# Tuning an antibody Fv against a Prevotella AraC/XylS-type protein

The starting design is an antibody Fv that sits across a largely helical face of an HTH araC/xylS-type domain-containing protein from an unclassified Prevotella. All structures and binding outcomes here come from computer prediction, not from experiment.

Target sequence: MMTSTLQIQMDNARTFIHHNYQRMPSLHRLALLVGTNECTLKRCFKQSFGTTVFGYLFNLRMEMAVQLLCNTDEPVSTIGYHLGYEHQSHFCTAFKRKYGVSPSLFRDQQNKAVASA

Starting design: VH: DVQLQESGPSLVKPSQTLSLTCSVTGDSVTSDDWSWIRKFPGNRLEYMGFVSFRGLRSYNPSLKSRISITRDTSKNQYYLDLNSVTTEDTATYYCANQYDGYWGQGTLVTVSA VL: DIVLTQSPATLSVTPGNSVSLSCRASQSVSSVLHWYQQKSHESPRLLIKYASTSASGIPSRFSGSGSGTDFTLSINSVETEDFGMYFCQQAYWLPYTFGGGTKLEIK

In silico complex, binder last:
């Protein structure tokens, strides 16, 4: 069971992730920013939101990746860099893990779907 | 303190390109996402697009290929170019940073013959 | 595009009373919903970010709540300087969109 203070701290951590997913600090630093420690953050964040901090970050970045792939003409490397991936290969691996296809193939499939609609 | 200031013409003829500059002080154009937003007569707000801190550009599809947002890191400025304007582009144009929600004063641009 | 429907369009209130302004999204925007105030001849001012987090320097009488599709801005004990337009903005789905606004006016 979480206190109201812990609930506020976990909500603040989630809000911070939404604001900073492109350039996240360490987990230790995030814990300090919201007024707690790393151990408490890990445990209580998962209790509050059903996933780890890094799992939440991963899912948010992937949802934003889909939007940028579909709504911009920017290169895959630029999108990955914007989302906080230092190497395009890491972005492509993460994206394929989530969606089963590479970012470039996903974009090609989406462009075909828009053209047939 | 972050400050944004729009500059550019207040009157543009139809079919011309509207070009605006946002001068940023108190922060770097490489440290935030920088937006252009316009407010039409009748208080409707439209998000036009942004250039991100890492150079990614995203535009409202309603503006299609007419819009370009660019930045010059050496001058700490970013720019709006809107091509082929019509009277329907008459609006107050704002620059804004995305993360802190600071807006410039706004500049009224009238498109008329 | 995500449509944000703000209600009521106009809200008349006597200073000292409390009010709630509604913003409803046409589909879930998670918690990425911001509230702005705009007074006559001024630029918009960010009040609440991410549904419930106060922006820097905003009086505590302003608070936000909601997630998904239904969001509320609450103003406890409205003051005379609070009259003006209030807009919600979603920043989860591209393109980002604004609501049509609620005018808060003196009764």

Residues are numbered sequentially along each chain, and those without a VH or VL label belong to the target. VH CDR-H2 reaches Gln22, Arg23 and a patch running from Leu68 to His82. VL CDR-L3 lies against Met64, Gln67 and Asn71, while VL Tyr50 and VH Tyr99 meet the helix carrying Thr15, His18 and His19. Each trial makes one swap in the incumbent, the best design so far.

Trial 1. VL Tyr92 to Pro changes a CDR-L3 residue that rests on Met64 and hydrogen bonds to Gln67 through its backbone. The variant is expected to be a much weaker binder. It has no reliable placement on the target, perhaps because proline both removes the aromatic ring and constrains the loop's backbone.

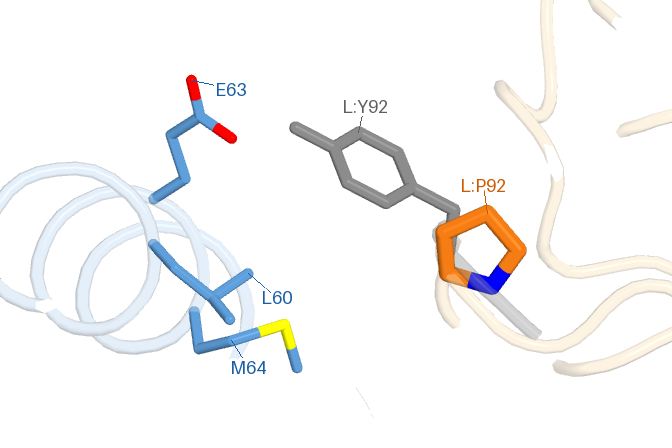
VL Tyr92 to Pro near target Leu60, Glu63 and Met64, with the old side chain gray, the new one orange and target residues blue. In every panel, a dashed line is a polar contact in that particular model; the discussion ignores those that don't recur across predictions.

Trial 2. VL Tyr92 to Phe removes only the hydroxyl from the ring lying on Met64. Predicted binding is reduced. Phenylalanine keeps the Met64 and Gln67 contacts, while elsewhere VH Arg57 gains contact with Glu74 and VL Tyr50 loses its hydrogen bond to His19. The hydroxyl seems to matter, though the local contacts do not show why.

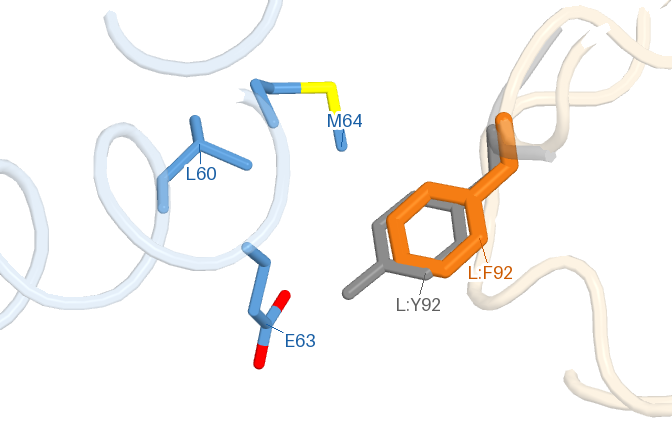
VL Tyr92 to Phe beside target Leu60, Glu63 and Met64.

Trial 3. VL Ser30 to Val alters a CDR-L1 position that has no consistent contact with the target. The calculation favors the swap, and this design becomes the incumbent. Valine grazes Arg14, His18 and Tyr56. It may bury a little extra surface, but such faint contacts are only a partial explanation.

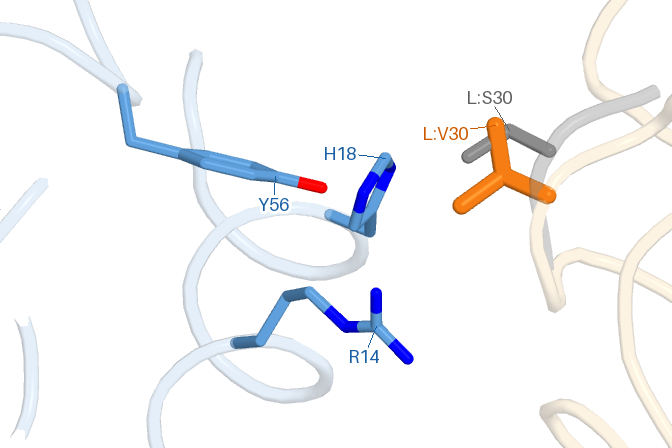
VL Ser30 to Val with target Arg14, His18 and Tyr56.

Trial 4. VL Thr53 to Gln lengthens a CDR-L2 side chain that just brushes Thr15. Predicted binding is essentially unchanged, so threonine stays. Glutamine is no more engaged with Thr15, suggesting that this spot lies on the rim of the interface.

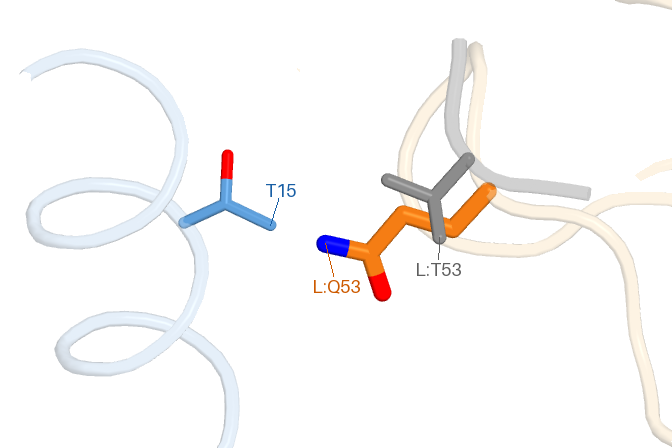
VL Thr53 to Gln near target Thr15.

Trial 5. VL Val32 to Thr puts a hydroxyl in place of a methyl on a CDR-L1 residue that leans on His18. The two designs are about level by the score, and the incumbent stands. Threonine loosens its hold on His18, but VL Val30 settles against that histidine and VL Tyr92 reaches Leu60, which may compensate.

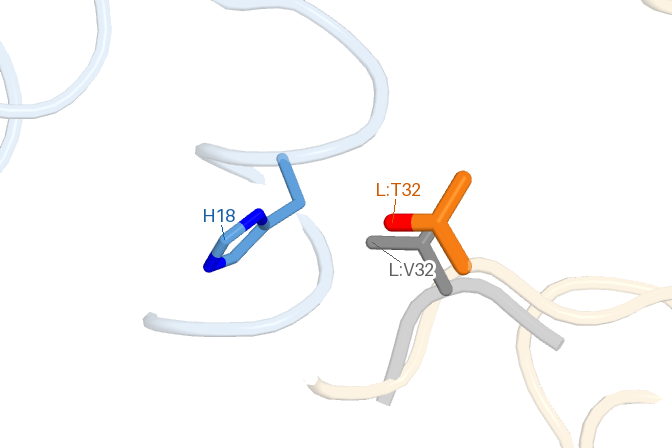
VL Val32 to Thr next to target His18.

Trial 6. VL Leu94 to Thr shortens a CDR-L3 residue that lies against Gln67 and hydrogen bonds to it through the backbone. This is predicted to diminish binding sharply. No dependable bound arrangement emerges. A short, polar side chain branched close to the backbone probably cannot reproduce leucine's fit.

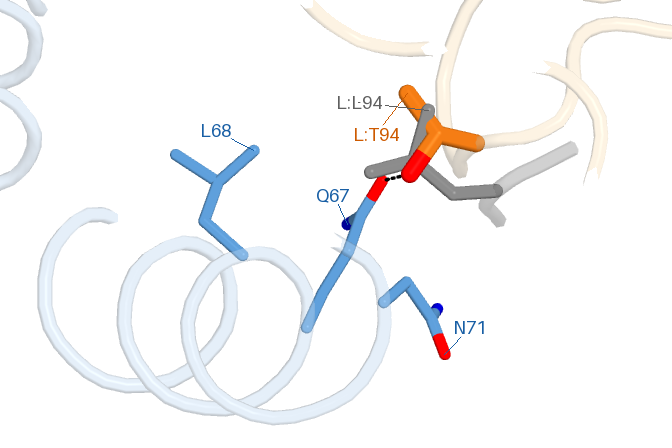
VL Leu94 to Thr with target Gln67, Leu68 and Asn71.

Trial 7. VL Ser31 to Leu enlarges a CDR-L1 residue that only skims Arg14. The variant is expected to be a stronger binder and takes over as the incumbent, carrying VL Val30 with it. Leucine nestles against Thr15 and His18. Its nonpolar bulk likely covers a stretch of helix that serine was too short to reach.

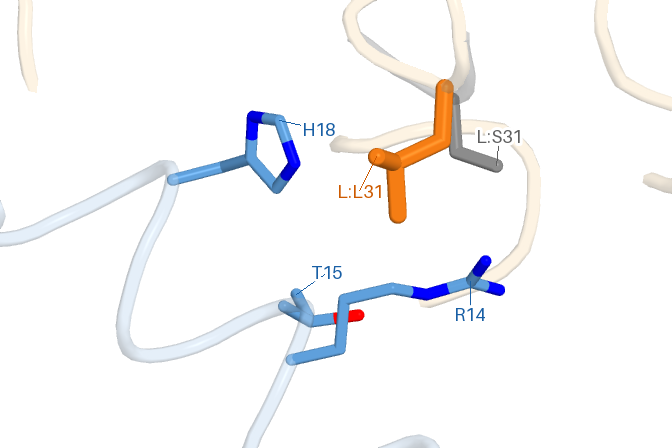
VL Ser31 to Leu alongside target Arg14, Thr15 and His18.

Trial 8. VH Ser52 to Asn changes a CDR-H2 residue that sits against His82 and hydrogen bonds to it. The calculation strongly disfavors the swap. Asparagine keeps both interactions, and VH Arg57 gains a backbone hydrogen bond to Glu74, but VH Arg54 loses its bonds to the backbones of Gln22 and His82. The larger side chain may push its neighbor out of position.

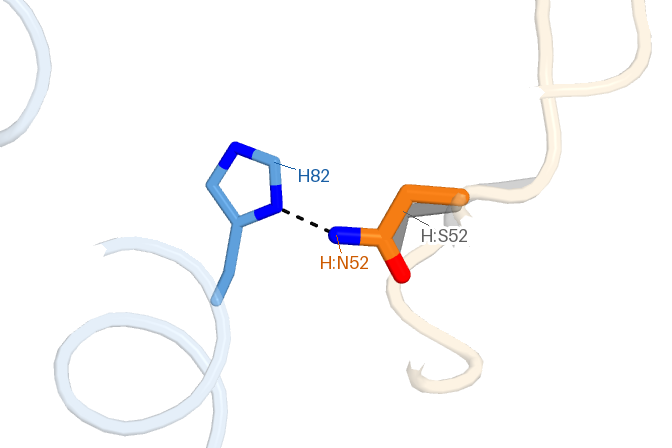
VH Ser52 to Asn beside target His82.

Trial 9. VH Ser58 to Val adds nonpolar bulk where CDR-H2 makes glancing contact with Thr72. Predicted binding stays about the same, and serine is kept. Valine does sit more firmly on Thr72, but a closer fit to this loop residue apparently counts for little.

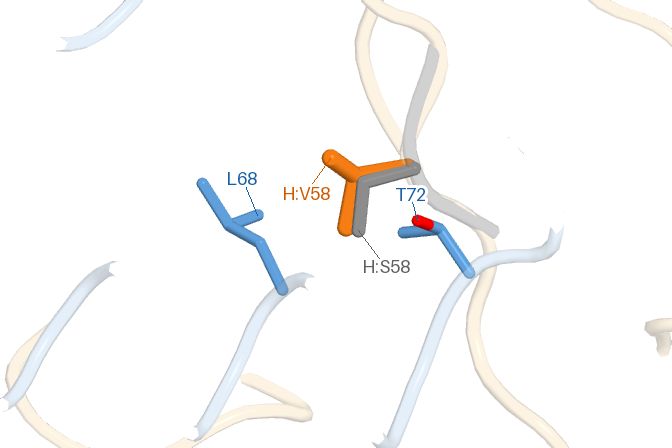
VH Ser58 to Val near target Leu68 and Thr72.

Trial 10. VL Tyr50 to Glu replaces the CDR-L2 ring that spans Thr15, His18 and His19 and hydrogen bonds to His19. The result is inferior by the score. Glutamate retains the Thr15 and His19 interactions but lets go of His18. Elsewhere, VH Tyr99 and VL Leu31 gain contacts, and VH Arg54 loses its bond to the His82 backbone. A flexible, charged side chain probably covers this helix less well than a broad ring.

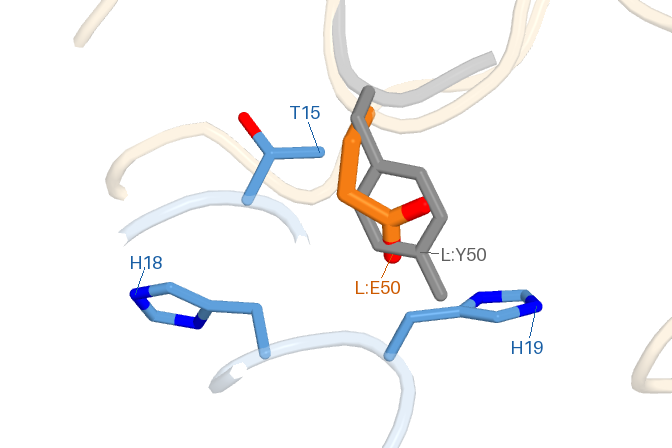
VL Tyr50 to Glu with target Thr15, His18 and His19.

Trial 11. VL Leu31 to Asp places a negative charge at the position resting on Thr15 and His18. Predicted binding is reduced. Aspartate trades those contacts for a hydrogen bond to His19, while VL Val32 comes off His18 and VL Tyr50 comes off both Thr15 and His18. New polar bonds, including one from VH Arg57 to Glu74, seem a poor exchange for that packing.

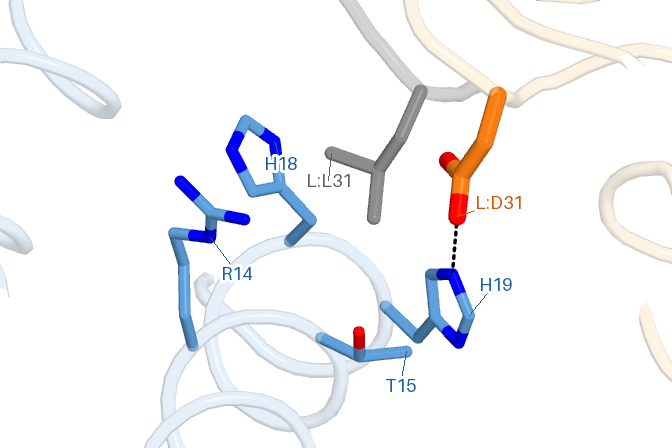
VL Leu31 to Asp among target Arg14, Thr15, His18 and His19.

Trial 12. VL Leu31 to Phe offers an aromatic ring to the same Thr15 and His18 surface. The calculation has no real preference, so leucine remains. Phenylalanine holds both contacts and extends to Arg14. Taken with serine and aspartate, this suggests that the position needs a sizable hydrophobic group, with no further reward for a ring.

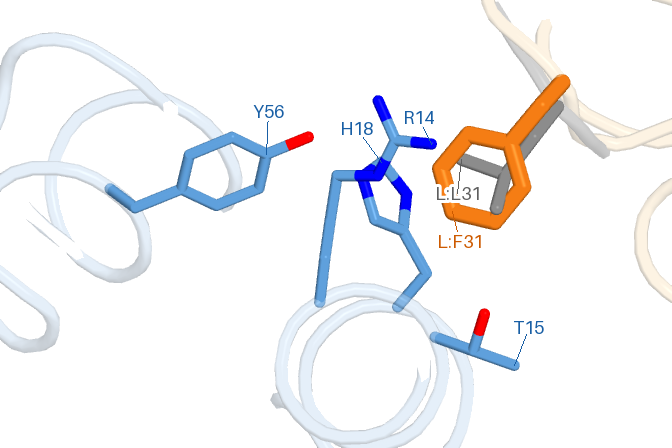
VL Leu31 to Phe with target Arg14, Thr15, His18 and Tyr56.

Trial 13. VL Tyr92 to Val shrinks a residue that, in the incumbent, hydrogen bonds to Glu63 in addition to its Met64 and Gln67 contacts. The variant is far inferior by the score. Valine keeps only the backbone bond to Gln67, and VH Arg54 loses its bonds to the Gln22 and His82 backbones. Since phenylalanine costs less than valine or proline, the ring probably does much of the work, with the hydroxyl adding to it.

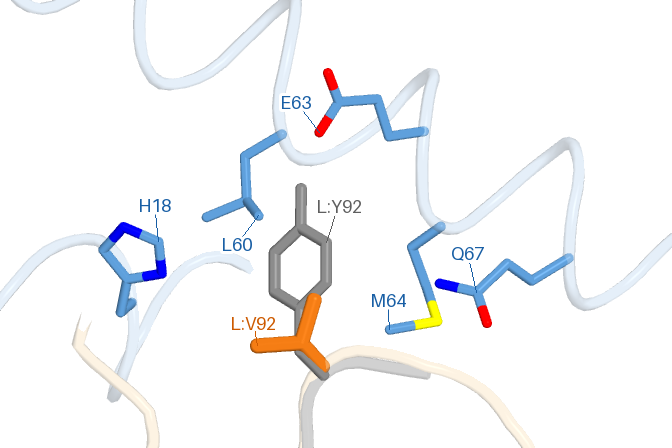
VL Tyr92 to Val with target His18, Leu60, Glu63, Met64 and Gln67.

Trial 14. VH Tyr99 to Ser removes a CDR-H3 ring that lies on His19 and, in the incumbent, hydrogen bonds to Gln22. Predicted binding is little changed, and tyrosine is retained. Serine only grazes His19, and the VH Arg54 bond to the His82 backbone disappears. These interactions seem dispensable, though the contacts alone do not say why.

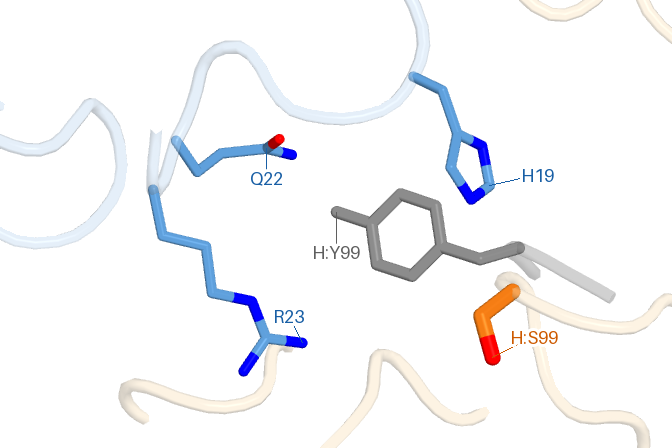
VH Tyr99 to Ser near target His19, Gln22 and Arg23.

Trial 15. VL Val32 to Ser puts a small polar residue where valine meets His18. The variant is neither favored nor disfavored by the calculation, and the incumbent holds. Serine scarcely reaches His18, but VL Val30 moves onto it, as it does with threonine here, and may make up the difference. Elsewhere, VL Leu31 meets Arg14, VH Lys64 forms a salt bridge with Asp73, and VH Arg54 again drops its His82 backbone bond.

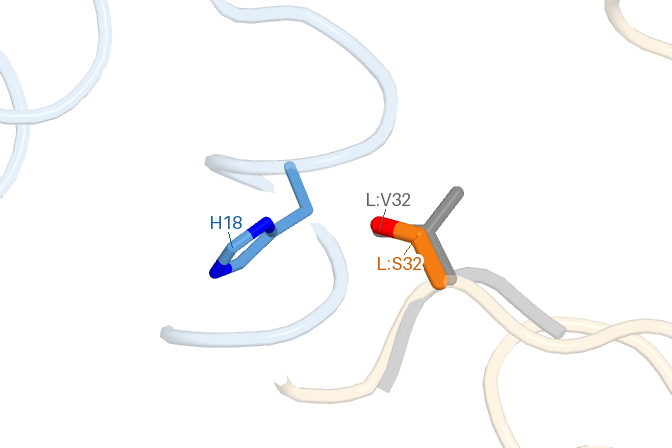
VL Val32 to Ser next to target His18.

The best design carries two swaps, VL Ser30 to Val and VL Ser31 to Leu. It has a confidently modelled interface and is expected to be a much stronger binder than the start.

Final design: VH: DVQLQESGPSLVKPSQTLSLTCSVTGDSVTSDDWSWIRKFPGNRLEYMGFVSFRGLRSYNPSLKSRISITRDTSKNQYYLDLNSVTTEDTATYYCANQYDGYWGQGTLVTVSA VL: DIVLTQSPATLSVTPGNSVSLSCRASQSVVLVLHWYQQKSHESPRLLIKYASTSASGIPSRFSGSGSGTDFTLSINSVETEDFGMYFCQQAYWLPYTFGGGTKLEIK

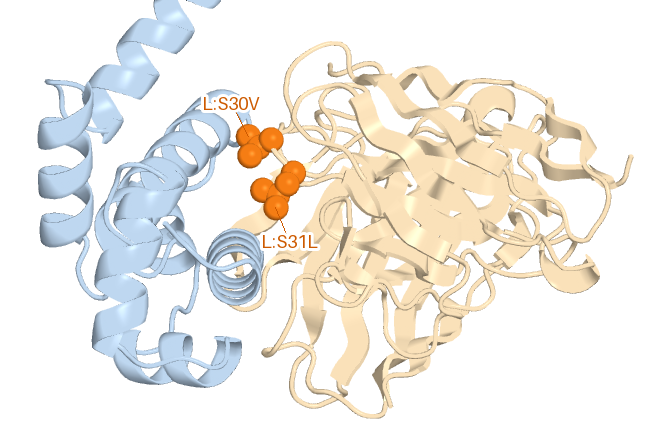
The whole final complex, with the target pale blue, the binder pale orange and the side chains that differ from the start as orange spheres.

Against this target, the predictions favor nonpolar and aromatic cover for the Thr15, His18 and His19 helix: valine at VL 30, leucine or phenylalanine at VL 31, and tyrosine at VL 50. Across the Glu63 to Asn71 stretch, they favor tyrosine at VL 92 and leucine at VL 94. Beside His82, they prefer a small serine at VH 52, with VH Arg54 bonded to the target backbone. VH Phe53, VH Leu56 and VL Trp93 also line the interface but remain untested.

VL 32, VL 53, VH 58 and VH 99 tolerate the swaps tried without gaining from them. The changes to avoid, by these predictions, are acidic residues at VL 31 or VL 50, loss of the ring or hydroxyl at VL 92, threonine at VL 94 and asparagine at VH 52.